Researcher: Which surface of the target does this binder cover?

Modeller: A helical stretch rich in leucine and tyrosine, plus neighbouring aromatic strands and a polar loop, on L-2,4-diaminobutyric acid acetyltransferase from Halomonas elongata. All structures and outcomes here are computed predictions, unconfirmed by experiment.

Researcher: The target sequence is: MNATTEPFTPSADLAKPSVADAVVGHEASPLFIRKPSPDDGWGIYELVKSCPPLDVNSAYAYLLLATQFRDSCAVATNEEGEIVGFVSGYVKSNAPDTYFLWQVAVGEKARGTGLARRLVEAVMTRPEMAEVHHLETTITPDNQASWGLFRRLADRWQAPLNSREYFSTDQLGGEHDPENLVRIGPFQTDQI

The starting 64-residue minibinder is: LAGLSDEQNPKFHKALVKFMDQVLEGKGTPRQIMERLLAEAEEADRAIFRQHMELVVKHMFGEQ

Folding the sequences together gives this model.
């Protein structure tokens, strides 16, 4: 993978939510969470581009997520219709009780509102997710904001969180920084 | 997605999810995985699935 153009890479890393955001409890303009639509591809692309350290994918990737994976993704819009939050993922083909979270992104304007949690929970509580009992994702070891998010989700869902090193073995030969596979579950989506 | 019939769309979705699983599991390069999954697809579906999978490989994974 090259530094100037990043291929699509699974990652739950997100722009750092801060403790100050959680404490302040600022009542920003209302945010609306919905399934993505095909027209959202460019807006999602712009959001993710604004959220280092997230990997940026092409607008085509976000169009694909908004169509083929629409039921397992979500966007958040402000009152102006601007996309300020996004979560993507899918239900694994070889483990239909397991949702893999690909990316979660929260724009700077929406930080401090609990939006990352709200996005994930909005997806997990859908009828389409009724048979999901585990959430998996990959997180780099030093992304404390993402670790914090998923530890809090596990606590809220009354579910264990386990992790293991991922892509760090000689078998995989990766040129990426090591990532950890994080697994939350079992949980019941009707108790979220 | 353009060109997929109502009957082809869920088949393409299933192939795409398998593709993402296998990329995540390190079962080959994205292009190697694409070619294996296309070989498993029904003959009538291969051309349109290839058209979309080529875009997936190019735009989500680069040409690897």
């Amino acid at each position: 993978m090259n530094a100037t153009t990043e291929p699509f890479t699974p990652s739950a890393d997100l722009a750092k939510p801060s403790v100050a955001d959680a404490v302040v409890g600022h009542e920003a303009s209302p945010l609306f969470i919905r399934k993505p639509s095909p027209d959202d591809g460019w807006g999602i692309y712009e959001l993710v581009k604004s959220c280092p350290p997230l990997d940026v994918n092409s607008a085509y990737a976000y169009l694909l997520l908004a169509t083929q994976f629409r039921d397992s993704c979500a966007v958040a819009t402000n009152e102006e219709g601007e996309i300020v939050g996004f979560v993507s993922g899918y239900v694994k083909s070889n483990a239909p009780d397991t949702y893999f979270l690909w990316q979660v992104a929260v724009g700077e304007k929406a930080r401090g509102t609990g939006l990352a949690r709200r996005l994930v929970e909005a997806v997990m509580t859908r009828p389409e997710m009724a048979e999901v009992h585990h959430l998996e994702t990959t997180i780099t070891p030093d992304n404390q904001a993402s670790w914090g998010l998923f530890r809090r989700l596990a606590d809220r869902w009354q579910a264990p969180l386990n992790s293991r090193e991922y892509f760090s073995t000689d078998q995989l030969g990766g040129e990426h920084d090591p990532e950890n596979l994080v697994r939350i579950g079992p949980f019941q989506t009707d108790q979220i | 997605l353009a060109g997929l019939s109502d009957e082809q769309n869920p088949k393409f979705h299933k192939a795409l999810v398998k593709f993402m699983d296998q990329v995540l599991e390190g079962k080959g390069t994205p292009r190697q995985i694409m070619e294996r999954l296309l070989a498993e697809a029904e003959e009538a579906d291969r051309a349109i699935f290839r058209q979309h999978m080529e875009l997936v490989v190019k735009h989500m994974f680069g040409e690897q």

Does the binder substitution V17S weaken or strengthen the association?

Modeller: It greatly strengthens the predicted association, and this mutant becomes the current lead. In helix 1, valine touches target F69, Y90, K92 and S93, while serine keeps only Y90. Binder H13 gains a backbone hydrogen bond to target Q68, and binder D21 loses a bond to target S93. A small polar side chain may fit better beside that loop.

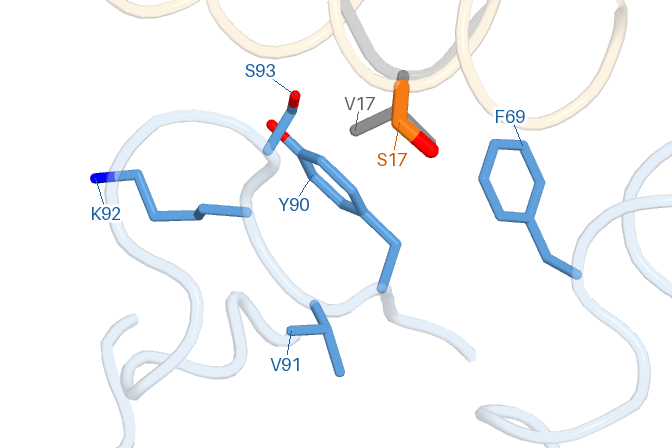
V17S, old side chain gray and new orange, with target F69, Y90, K92 and S93 in blue. Each close-up shows one of several predicted models, with close polar atoms joined by dashes; some don't hold up in repeat predictions, and the text doesn't count them.

Researcher: What is the net effect of D21N, M60F and F61K?

Modeller: A large predicted loss, with no reliable placement of the binder. In the current lead, D21 hydrogen-bonds to target Y90 and the backbone of S93 and N94, while M60 in helix 3 meets target F8, A61 and L64. No single substitution can be blamed.

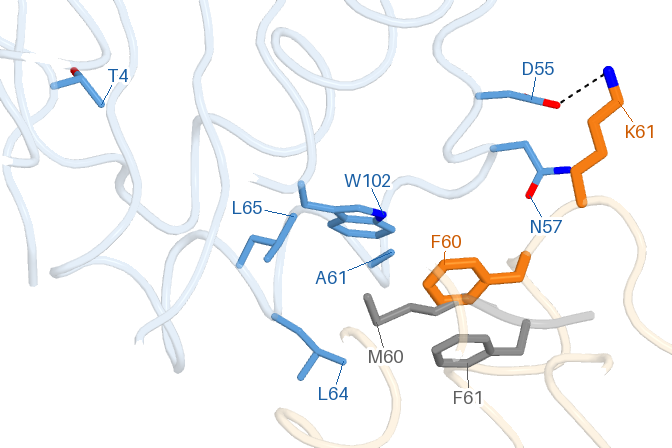
M60F and F61K near target T4, A61, L64 and W102.

Researcher: Could S17V, A44E and H52N give a tighter hold?

Modeller: No, the modelled hold is looser. Valine regains target F69 and S93, while the two helix 3 positions contribute little contact. Undoing V17S is the likeliest cause.

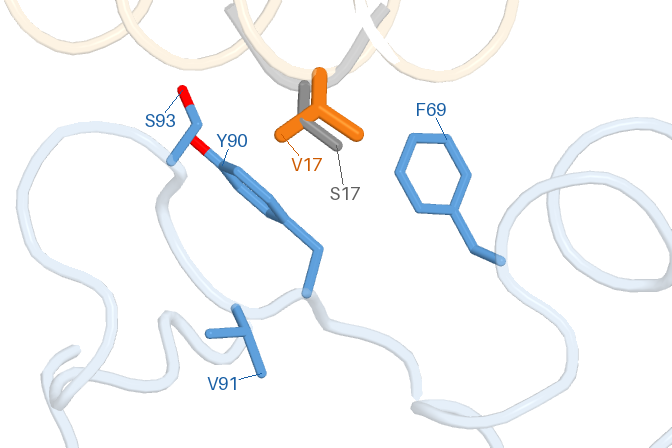
S17V beside target F69, Y90 and S93.

Researcher: Do D21N and L24F weaken or strengthen binding?

Modeller: They sharply weaken predicted binding, leaving no dependable pose. Both alter helix 1 contacts: D21's hydrogen bonds, and L24's fit against target Y90 and F100.

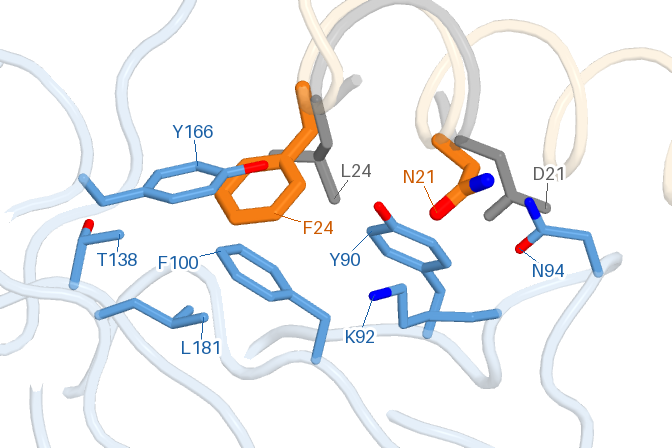
D21N and L24F with target Y90, N94, F100 and Y166.

Researcher: What comes of D21Q, G28R and M60I?

Modeller: A large computed loss, again without a settled complex. Every mutant so far that replaces D21 shares this result, suggesting that neutral amides cannot match its charged hydrogen-bond acceptor, although none changes it alone.

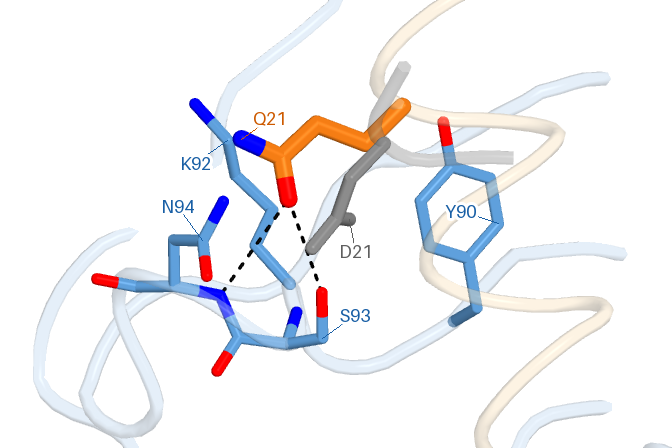
D21Q beside target Y90, K92, S93 and N94.

Researcher: Could M20R, H59Y and E63D tighten the hold?

Modeller: No, it is predicted to be far looser, with the binder's position uncertain. M20 in helix 1 nestles among target F69, Y90 and W102, where burying a charge is plausibly costly. Altering H59, which rests on target Y60, may also matter.

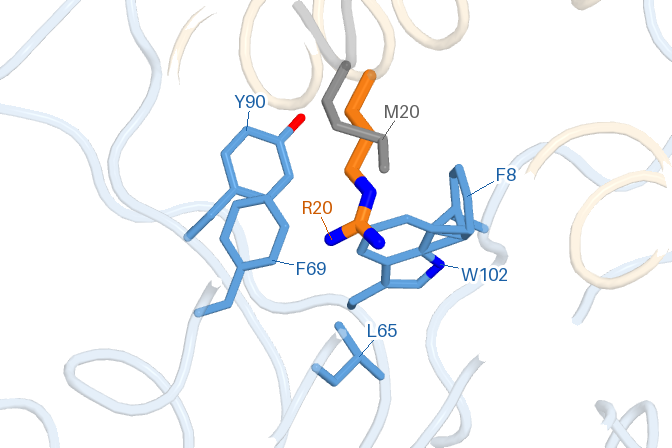
M20R among target F69, Y90 and W102.

Researcher: Does F61W alone weaken or strengthen the association?

Modeller: It weakens it in the prediction. Phenylalanine, late in helix 3, only grazes target T4, T5 and E6, and tryptophan finds no lasting partner. Such faint contacts explain little.

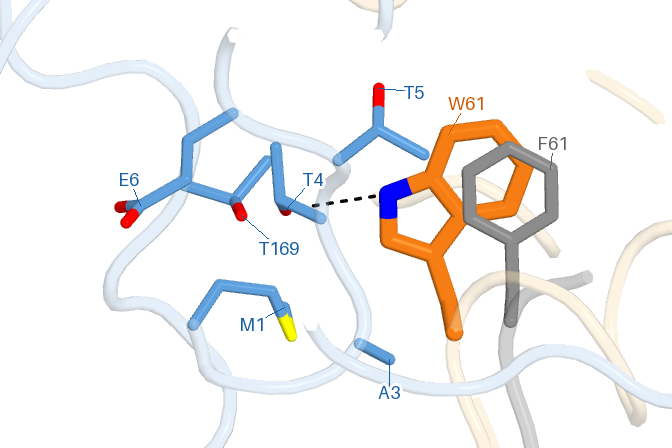
F61W near target T4, T5 and E6.

Researcher: What is the net effect of L1W and T29Y?

Modeller: A loss in predicted binding. Binder residue 1 trades target Q68 for Y60, L63, L64 and T67, and loop residue Y29 reaches target L172. Binder H13 loses its backbone bond to target Q68, but the contacts give no clear cause.

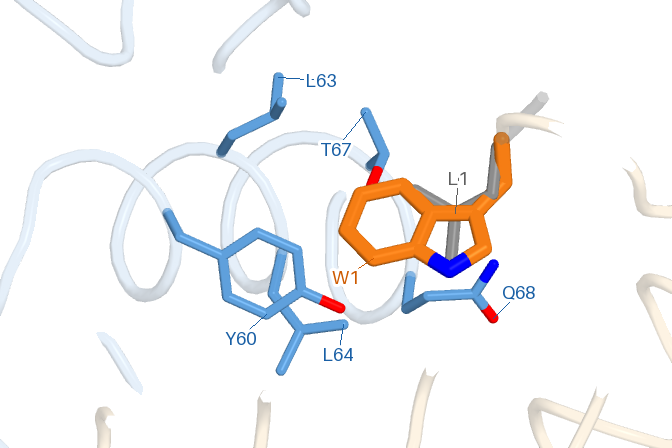
L1W against target Y60, L63, L64 and T67.

Researcher: Could A2F with F61W give a tighter hold?

Modeller: Yes, a tighter predicted hold, and both join the current lead. Alanine in the opening loop has no stable contact, whereas F2 covers target Y60, L63, L64 and T67, a largely hydrophobic patch suited to a ring. The binder shifts, and its W61 meets target M1 and H176. Since F61W alone does worse, A2F probably supplies or enables the gain.

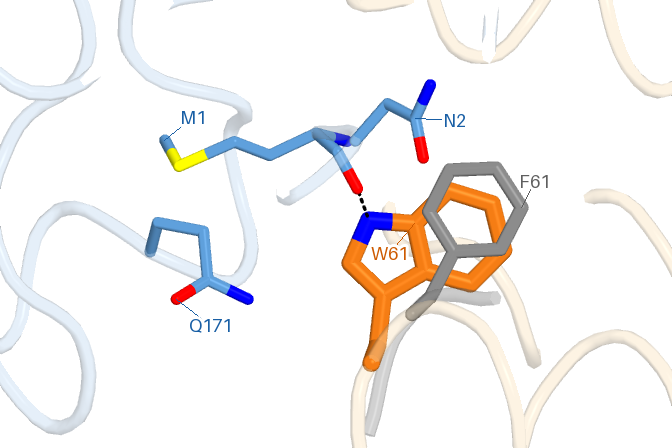
F61W near target M1, N2 and Q171, with the old binder laid onto the new pose.

Researcher: Does H13K weaken or strengthen binding?

Modeller: It weakens modelled binding. Lysine in helix 1 still lies against target Q68 and F69, but histidine's hydrogen bonds to Q68 vanish. The compact ring apparently offers a geometry that the flexible chain lacks.

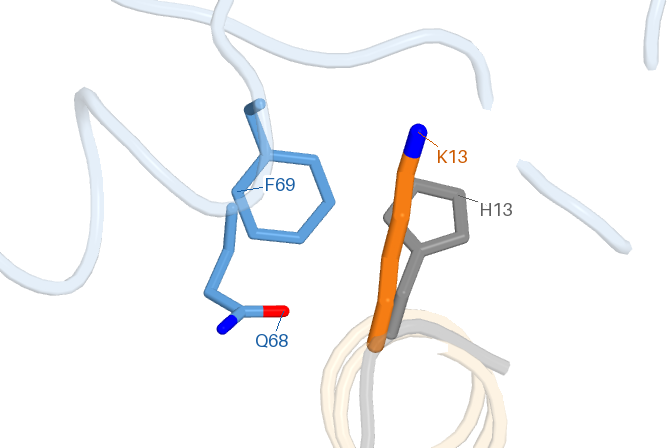
H13K beside target Q68 and F69.

Researcher: How do N9S, S17A and H52N add up?

Modeller: To a predicted loss. The shorter S9 drops the hydrogen bond to target Q68, and N52 leaves target L64, although A17 touches target Y90. The pose moves, taking binder F2 off target L63 and L64. Any of these could contribute.

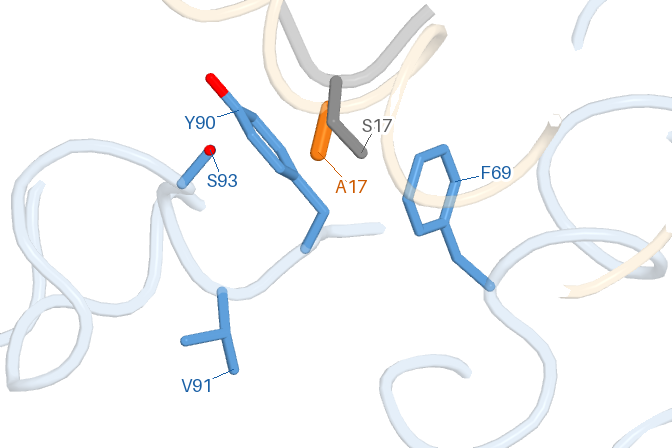
S17A near target F69, Y90 and S93.

Researcher: Could L24Y, P30N and Q64K tighten the grip?

Modeller: No, the computed grip loosens. Y24 gains hydrogen bonds to target F8 and W102 but leaves F100, and the shifted binder's F2 loses target Y60. The other two positions stay off the interface, so tyrosine's bulk may be responsible.

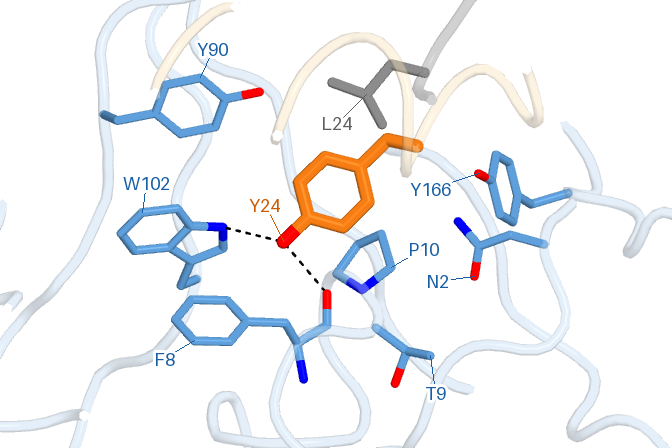
L24Y among target F8, P10, Y90 and W102.

Researcher: Does L1R weaken or strengthen the association?

Modeller: Neither, by prediction, so leucine stays. It contacts target P38 and T67, while arginine merely brushes P38, suggesting that this packing matters little.

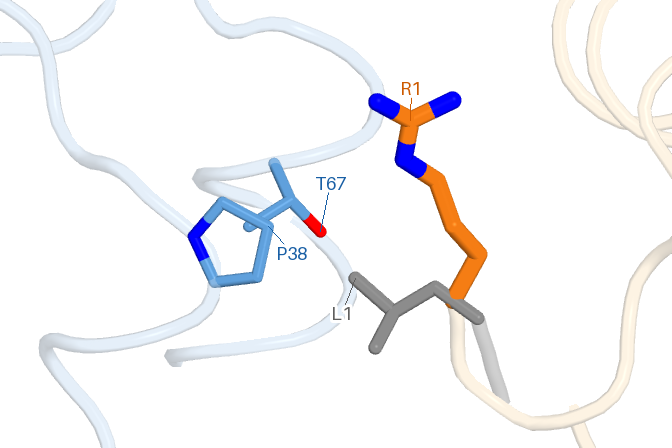
L1R near target P38 and T67.

Researcher: What is the net effect of E25D, A44E and M60F?

Modeller: A predicted gain, and all three enter the current lead. F60 keeps methionine's contacts with target L65 and W102 and adds P7. D25 preserves the hydrogen bond to target N94, and E44 has no regular partner. The ring may fill the hydrophobic space better, but its effect is not isolated, and it also appears in the unfavorable mutant with D21N and F61K.

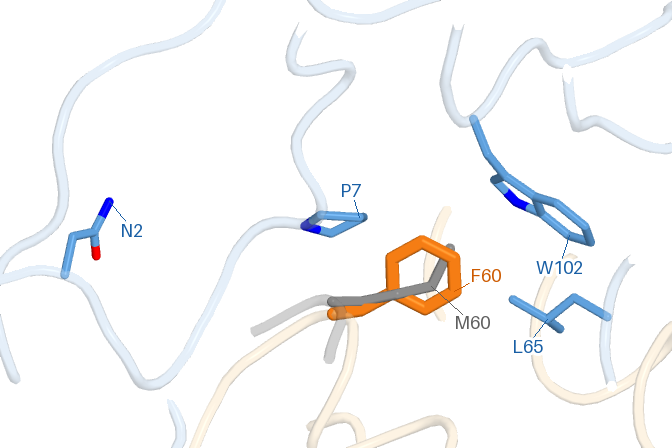
M60F among target P7, L65 and W102.

Researcher: Could N9S, S17A and W61F give a tighter hold?

Modeller: No, a much looser one is expected. Locally little changes: S9 still bonds to target Q68, A17 meets target Y90, and F61 skims target F8. However, the binder moves and its F2 loses target L64 and T67, which may explain part of the drop.

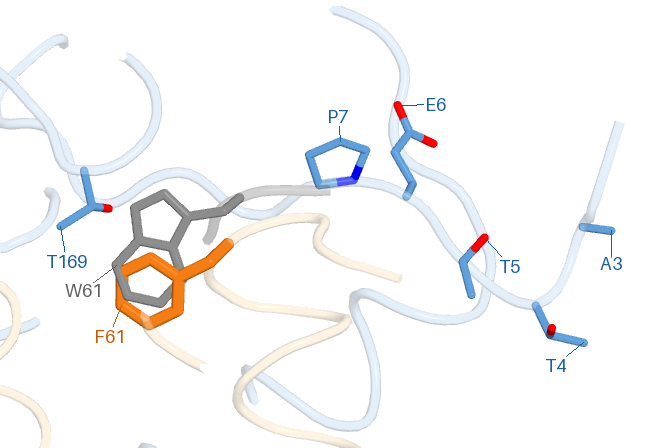
W61F near target T4, T5, E6 and P7.

Researcher: Does E42P weaken or strengthen binding?

Modeller: Predicted binding stays about the same, and the current lead stands. Neither side chain engages the target, and this loop seems to tolerate proline.

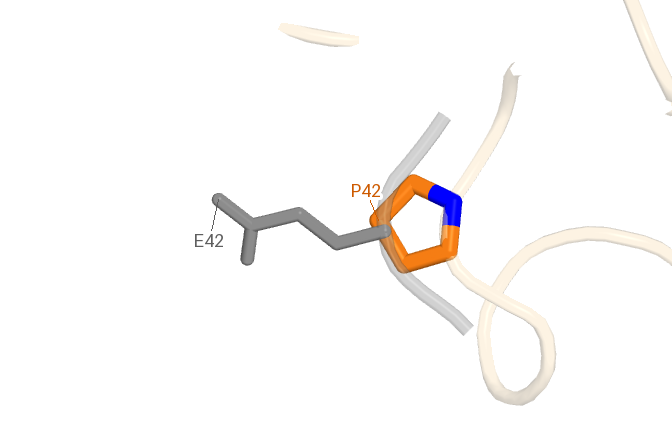
E42P, with no target residue close enough to draw.

Researcher: What is the net result of T29H and H59W?

Modeller: A large modelled loss. Binder residue 29 lets go of target D170. In helix 3, W59 gives up histidine's hydrogen bond to target S58 and lies against N57, A61, L64 and L65. The pose changes, perhaps to accommodate the larger ring, and binder F2 loses target Y60 and L63.

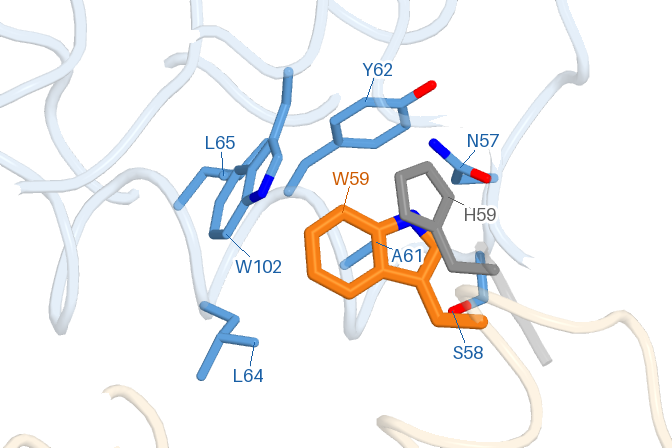
H59W among target N57, S58, A61, L64 and L65.

Researcher: Which design is best overall?

Modeller: The one carrying A2F, V17S, E25D, A44E, M60F and F61W, with a confidently modelled interface and far better predicted binding than the start: LFGLSDEQNPKFHKALSKFMDQVLDGKGTPRQIMERLLAEAEEEDRAIFRQHMELVVKHFWGEQ

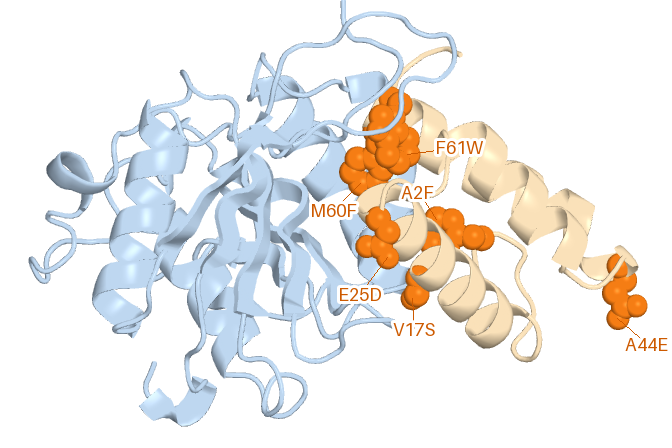
The final complex, target pale blue and binder pale orange, with side chains that differ from the start as orange spheres.

Researcher: So what does this target want from a binder?

Modeller: Along binder helix 1, the predictions favor N9 and H13 hydrogen-bonding to target Q68, a small serine at 17, and acidic D21 and D25 facing the loop around target N94. Binder M20 and L24 supply moderately sized hydrophobic side chains for target Y90, F100 and W102.

On the target's helical stretch, they favor binder F2 over target Y60, L63 and L64, binder H59 bonded to target S58 and, less certainly, binder F60 against target L65.

They disfavor valine at binder position 17 and lysine at 13. From combined substitutions, they also caution against neutralizing D21, putting a charge at 20, or placing larger rings at 24 and 59, especially when new contacts come at the cost of established ones.